# Nanobody substitutions against a bacterial FeoA-like protein

The binder, a 120-residue nanobody, covers a helix, a neighbouring strand and the adjoining loops of a bacterial ferrous iron transporter FeoA-like domain-containing protein. This surface offers aromatic and aliphatic side chains, arginines and exposed backbone. All structures and outcomes here are computed rather than measured, and real binding may differ.

Target sequence: MLNIKNGEMNKAYKIKRMDIANENMLYRLSAFGLTDDAIITIKQKCLFKGPCIIEVNGQQLSIRHCDACSIALEE

Starting binder: DVQLVESGGGLVQAGGSLRLSCAASGFTFDNYALYWGRQAPGKGREWVSGISFNGNTPAYASSVKGRFTISRDNAKNTLYLQMNNLKPEDTALYYCARLDNRDVSGSDYWGQGTQVTVSS

Backbone model:
Amino acid sequence: MLNIKNGEMNKAYKIKRMDIANENMLYRLSAFGLTDDAIITIKQKCLFKGPCIIEVNGQQLSIRHCDACSIALEE
Amino acid sequence: DVQLVESGGGLVQAGGSLRLSCAASGFTFDNYALYWGRQAPGKGREWVSGISFNGNTPAYASSVKGRFTISRDNAKNTLYLQMNNLKPEDTALYYCARLDNRDVSGSDYWGQGTQVTVSS
Repeated sequence: MLNIKNGEMNKAYKIKRMDIANENMLYRLSAFGLTDDAIITIKQKCLFKGPCIIEVNGQQLSIRHCDACSIALEE
Repeated sequence: DVQLVESGGGLVQAGGSLRLSCAASGFTFDNYALYWGRQAPGKGREWVSGISFNGNTPAYASSVKGRFTISRDNAKNTLYLQMNNLKPEDTALYYCARLDNRDVSGSDYWGQGTQVTVSS
């Protein structure tokens, strides 16, 4: 499954869905602009289960490996 | 110092409206996503609505969607919550909060809140 953890760097992706059970985390992601259909770019890969960095709406954000695996991408 | 100061609360009858404001200082306002939370008497904190740093991506809890509208004015360093069709279950202390701008799992900063009381 294509997700934030395994996507290509510097390529624009649309978020397909977020498979996150914690409602509080879903609300936090939404406040950052990480919603269905949002466009993101991966700026730094999740290496060795560490965090990765994405860009959304011109803002760079660090995302934990476990959350990155749970955010599915289109394209 | 980071400061978030809420205002606009009060007593309102069910079906009424209120507009909350949150004045921010001590940080670069347009670098941060923000949210409104609330805490009813004897209950834990509940997330209500959030908005991205540029104002383009609002989000709402299902309990308030369609009734509440979040917005921000980055020129005035102010966050707003327009609350329409208020219900007694909306009674709570409402607070604004600032998310970390670099880490999705980072620490929040929040204000002391403004009381909203909805009578039946």

Numbering runs sequentially along each chain, without an antibody scheme. The binder's CDR3 pairs with the backbone of target S62, sets V104 among target L29, F32, L61 and I63, and forms a salt bridge from D108 to target R28. CDR1 and CDR2 meet the end of the helix and target N57 and Q59, while framework W47 and A61 rest on target Y27. Each design modifies the running best, initially the starting binder.

## F53P

Binder F53, in CDR2, lies against target N57 and Q59. The binder with F53P is predicted to be a far weaker hit than the running best. No reliable pose emerges, perhaps because proline removes the aromatic surface and constrains the loop.

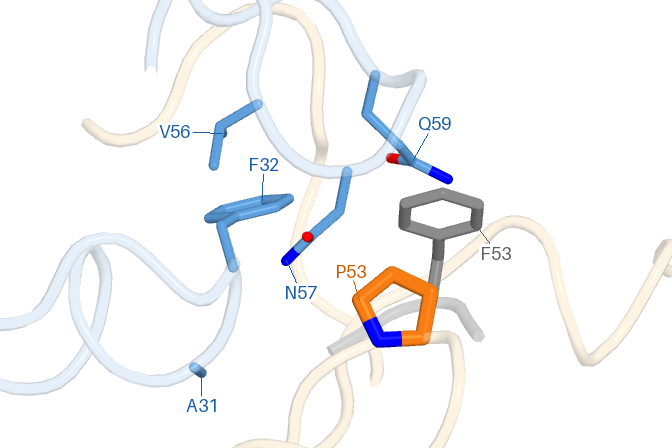
F53P near target A31, F32, N57 and Q59, with the old side chain gray, the new one orange and target residues blue. Throughout, dashed lines are the polar contacts of just the one model drawn; only those that persist from model to model count as bonds in the text.

## N101M

Binder N101, in CDR3, makes a backbone hydrogen bond to target Q59. Our model estimates that N101M greatly diminishes binding. The binder's placement becomes uncertain. Methionine has the same backbone, so the small polar side chain may matter for loop shape.

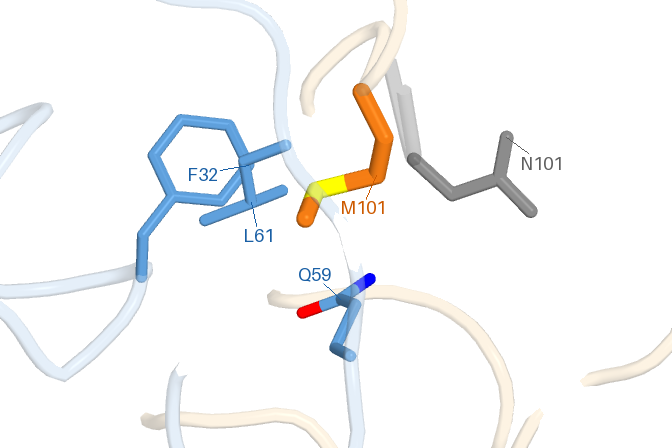
N101M laid onto the earlier pose, with target F32, Q59 and L61.

## S52T

Binder S52, in CDR2, shares a backbone hydrogen bond with target A31. For mutant S52T, predicted target binding is enhanced, and it becomes the running best. T52 only grazes target S30 through G33, and binder T57 loses its packing against target G33, so the contacts do not explain the gain.

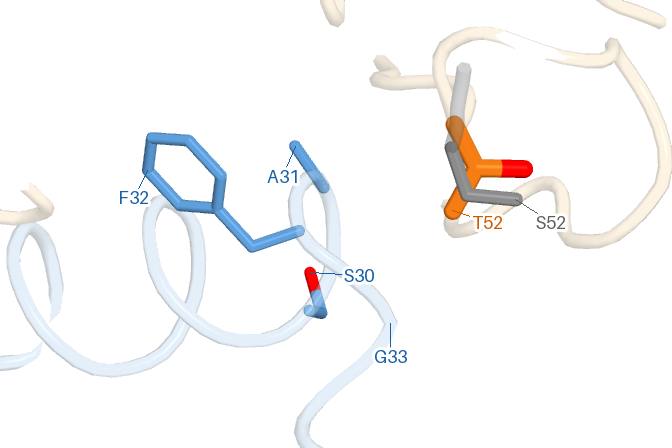
S52T beside target S30, A31, F32 and G33.

## F53Y/G106N

Binder F53 rests on target N57 and Q59, while the backbone of CDR3 G106 bonds to target R28. The computed binding verdict for F53Y/G106N is about steady, and neither substitution is kept.

Y53 retains the packing and adds a hydrogen bond to the target N57 backbone, and N106 still bonds to target R28. Binder A33 and T52 gain contact with target F32, and T52 bonds to target A31. However, CDR3 loses its pairing with target S62 and its packing against I63. These gains and losses may cancel.

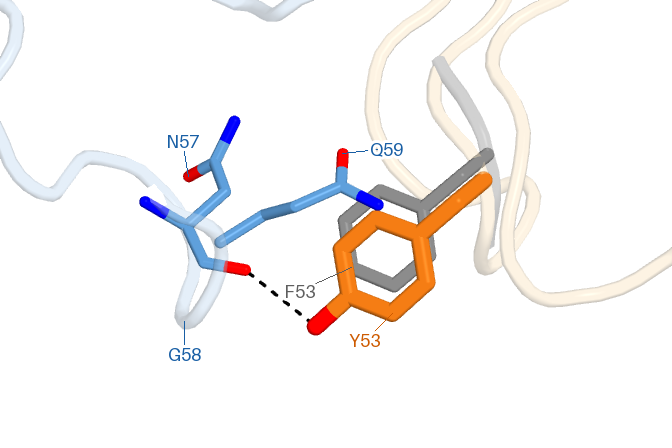
F53Y with target N57, G58 and Q59.

## S105Y

Binder S105, in CDR3, touches and hydrogen-bonds to target R64. By the model's reckoning, the S105Y variant is a weaker binder than the running best. Y105 contacts target M25, I63 and R64 and bonds to D67 and the R64 backbone. Yet binder R102 and V104 lose their pairing with target S62, and binder N31 its bond to target Q59. Accommodating the ring probably pulls CDR3 off the strand.

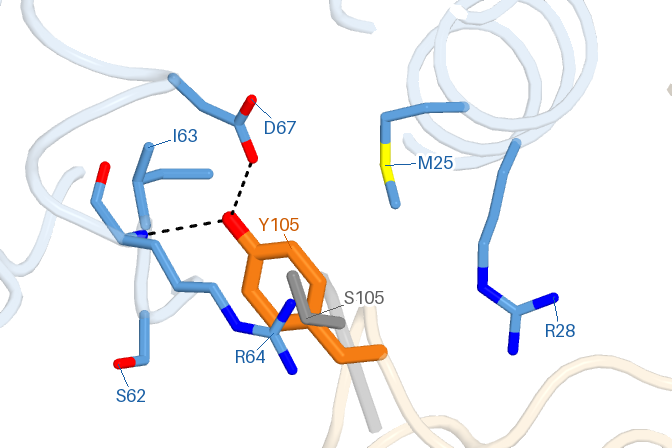
S105Y among target M25, S62, I63, R64 and D67.

## D100M

Binder D100, in CDR3, only brushes target F32. The binder with D100M is a weaker predicted hit than the running best. M100 finds no consistent partner, and binder F53 loses contact with target Q59, although the binder's own S62 gains hydrogen bonds to target E23. Aspartate may help indirectly by supporting the loop's conformation.

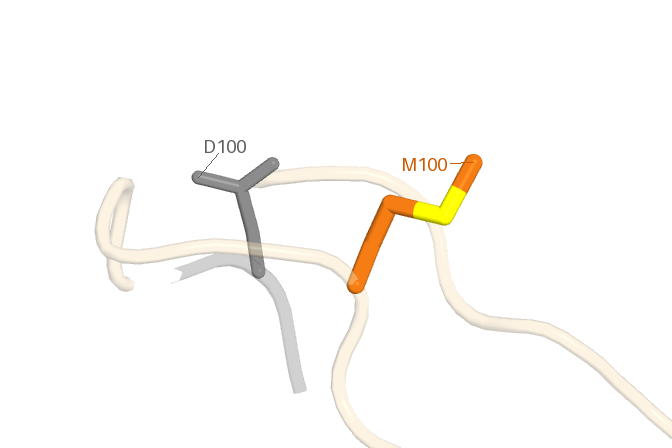
D100M, with no target residue close enough to draw.

## A33F

Binder A33, in CDR1, sits against target A31. Our model estimates that A33F sharply diminishes binding. It gives no dependable pose, suggesting too little room for a phenyl ring at the end of the helix.

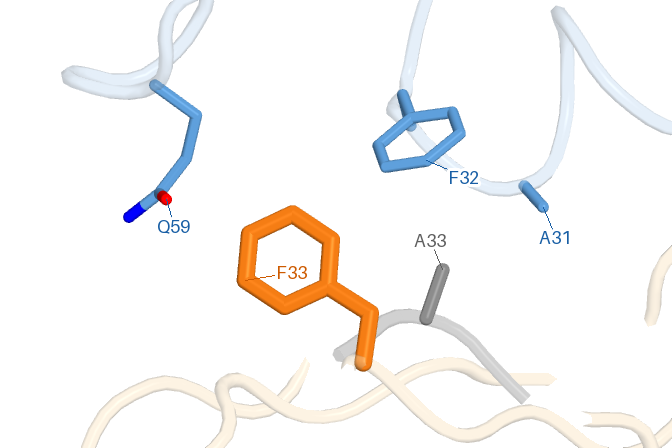
A33F near target A31, F32 and Q59.

## T52S/F53S

Binder T52 skims target S30 through G33, and binder F53 covers target N57 and Q59. For mutant T52S/F53S, predicted binding is greatly diminished, with no convincing placement. The pair undoes the favorable threonine and removes an aromatic surface. Both probably contribute, though F53S is not tested alone.

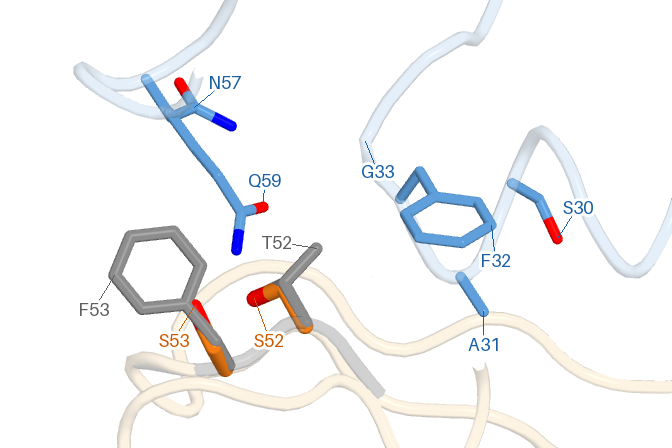
T52S/F53S laid onto the earlier pose, with target S30 through G33, N57 and Q59.

## S105E

Binder S105 hydrogen-bonds to target R64 and lies against it. The computed verdict for S105E is worsened binding. E105 forms a salt bridge with target R64 and contacts M25 and R64. The cost of shielding a charge from water, or repulsion from nearby target D67, may outweigh that bridge.

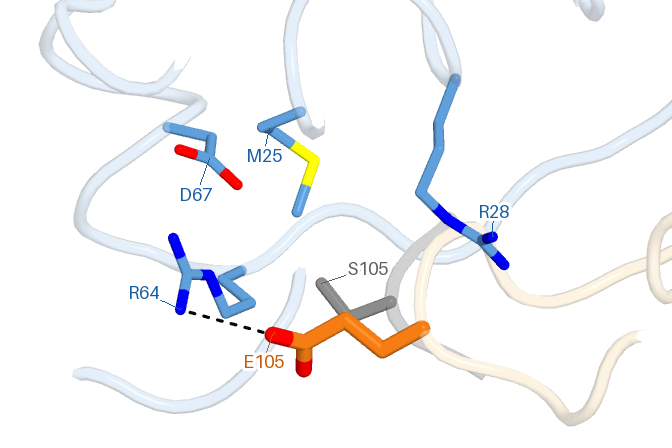
S105E with target M25, R28, R64 and D67.

## D100M/S105E

Binder D100 lightly touches target F32, and binder S105 bonds to target R64. By the model's reckoning, the D100M/S105E variant is a far weaker binder than the running best. Its pose is unresolved. Each substitution is unfavorable alone, and their costs appear to accumulate.

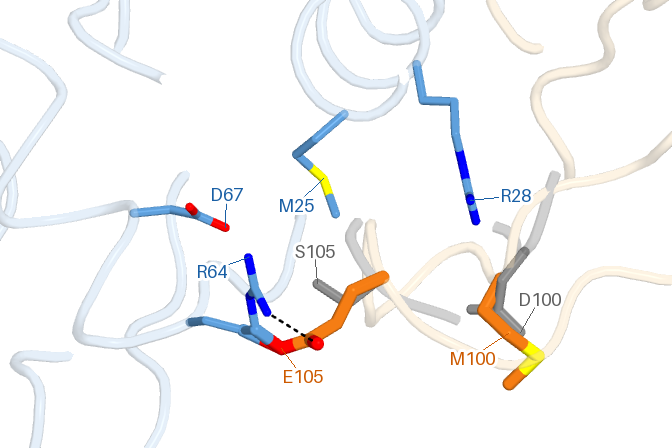
D100M/S105E with target M25, R28, R64 and D67.

## A59L

Binder A59, in CDR2, makes glancing contact with target S30. The binder with A59L is predicted to be a much weaker hit than the running best. The model cannot place it reliably, possibly because leucine crowds the helix.

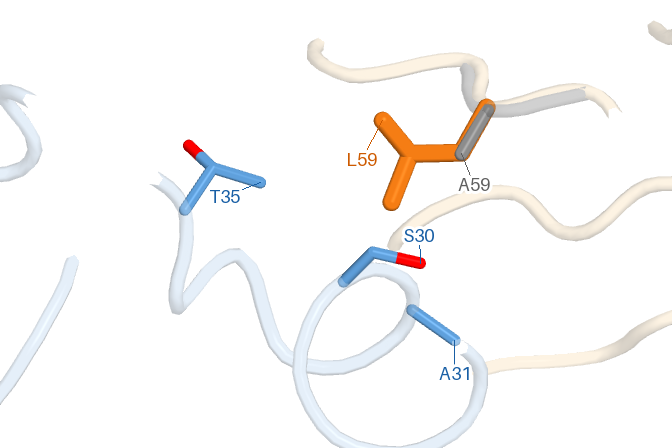
A59L laid onto the earlier pose, with target S30, A31 and T35.

## N101F

In the running best, binder N101 only grazes target Q60 and L61. Our model estimates that N101F greatly diminishes binding, leaving no trustworthy pose. As with methionine, a larger nonpolar side chain may distort CDR3 beside the target strand.

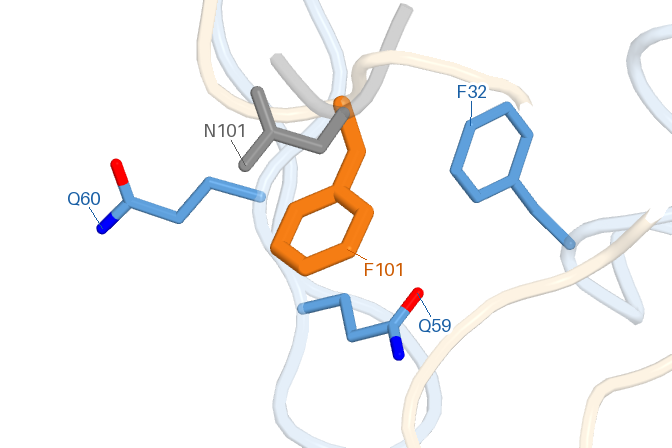
N101F near target F32, Q59 and Q60.

## G106Y

Binder G106 bonds through its backbone to target R28. For mutant G106Y, expected binding falls steeply, and the arrangement of the complex is uncertain. Asparagine is tolerated here alongside F53Y, so tyrosine's bulk is a likelier cause than a strict need for glycine.

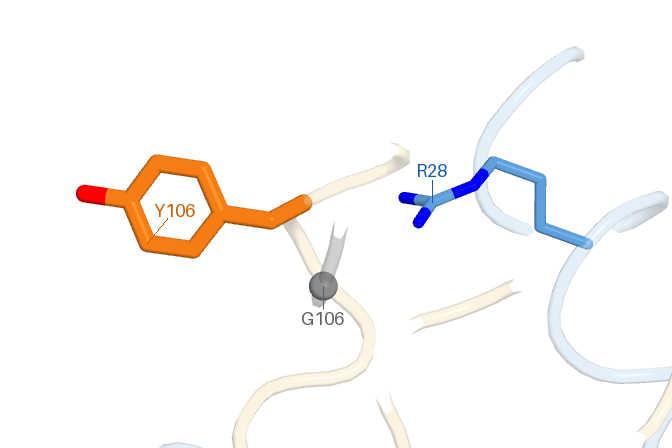
G106Y beside target R28.

## S105M

Binder S105 rests against target R64 and hydrogen-bonds to it. The computed verdict for S105M is improved binding, and it joins S52T in the running best. M105 gives up the hydrogen bond and lies against target M25 and R64, while binder V104 loses contact with target L61. Flexible methionine plausibly covers this patch without glutamate's charge or tyrosine's rigid bulk.

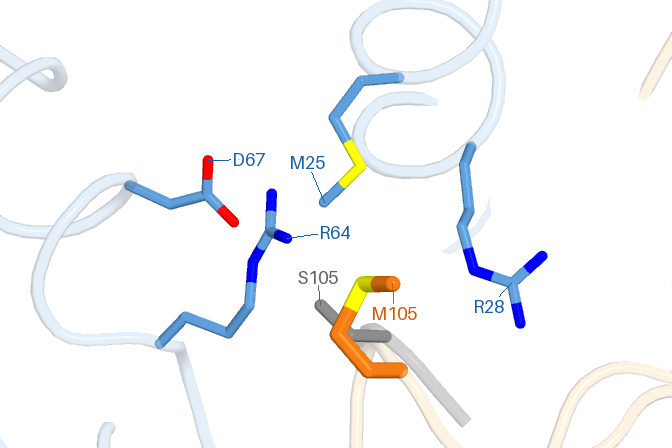
S105M with target M25, R28, R64 and D67.

## A33Y

Binder A33 presents its methyl group to target A31. By the model's reckoning, the A33Y variant binds far more weakly than the running best. As with phenylalanine, no reliable pose results, again suggesting that an aromatic ring does not fit.

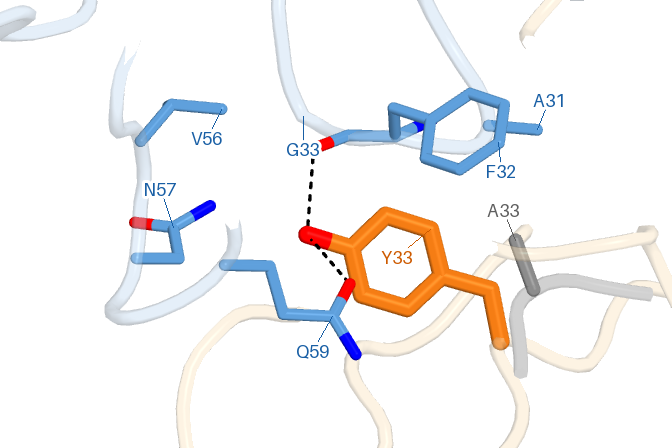
A33Y near target A31, F32, G33, N57 and Q59.

## D100W

Binder D100 has only marginal contact with target F32. The binder with D100W is a far weaker predicted hit than the running best. Its placement is uncertain. Together with D100M, this suggests that the loop poorly tolerates large hydrophobic replacements for aspartate.

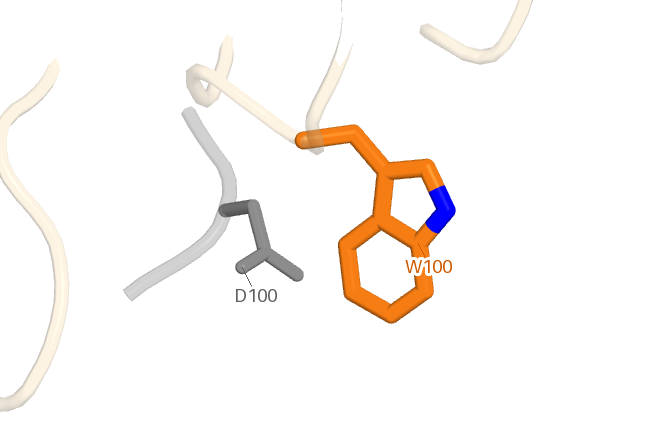
D100W laid onto the earlier pose, with no target residue close enough to draw.

## A33P/R102K

Binder A33 touches target A31, and CDR3 R102 pairs backbone to backbone with target S62. Our model estimates that A33P/R102K boosts binding, and both substitutions enter the running best. P33 contacts target F32 as well as A31, K102 keeps the backbone pairing, and binder V104 regains target L61. Compact proline may fill space too tight for an aromatic ring, but neither substitution is tested alone, so the gain belongs to the pair.

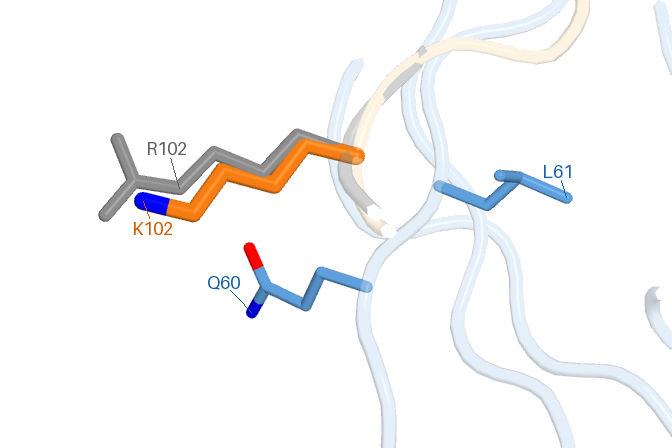
R102K near target Q60 and L61.

## I51V

Binder I51, in CDR2, just reaches target A31. For mutant I51V, predicted binding is roughly preserved, and the running best keeps isoleucine. Valine makes the same faint contact, so the missing carbon probably matters little.

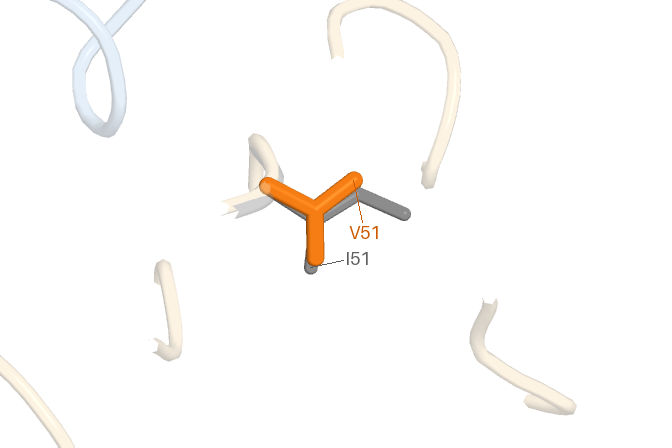
I51V, with no target residue close enough to draw.

## A33P/S52T/R102K/S105M and what the target favors

The best design overall carries A33P/S52T/R102K/S105M. Its predicted binding is far better than the starting binder's, and its interface is modelled with confidence.

Final binder: DVQLVESGGGLVQAGGSLRLSCAASGFTFDNYPLYWGRQAPGKGREWVSGITFNGNTPAYASSVKGRFTISRDNAKNTLYLQMNNLKPEDTALYYCARLDNKDVMGSDYWGQGTQVTVSS

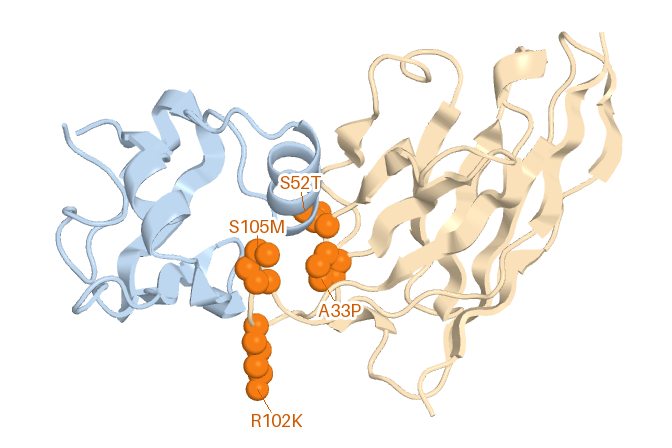
The whole final complex, with the target pale blue, the binder pale orange and side chains that differ from the start as orange spheres.

The predictions favor a CDR3 that pairs with target S62 through the backbones of binder positions 102 and 104, seats V104 among target L29, F32, L61 and I63, and holds target R28 with backbone bonds and acidic D108. Binder L99 covers target R28 and F32, binder W47 and A61 meet target Y27, and binder N31 bonds to target Q59. Of these, only position 102 is varied, so the others' importance is inferred from contacts.

Around this core, the binder fares best in the model with threonine at 52, an aromatic ring at 53 against target N57 and Q59, and flexible, uncharged methionine at 105 against target M25 and R64. Position 33 suits a compact residue, with proline favored in combination with K102, and the small polar D100 and N101 are worth keeping despite their sparse contacts.

The predictions disfavor aromatics at binder positions 33, 105 and 106, glutamate at 105, proline at 53, leucine at 59, and large hydrophobic residues at 100 or 101. Neither design that adds contacts while losing the backbone pairing with target S62 improves predicted binding.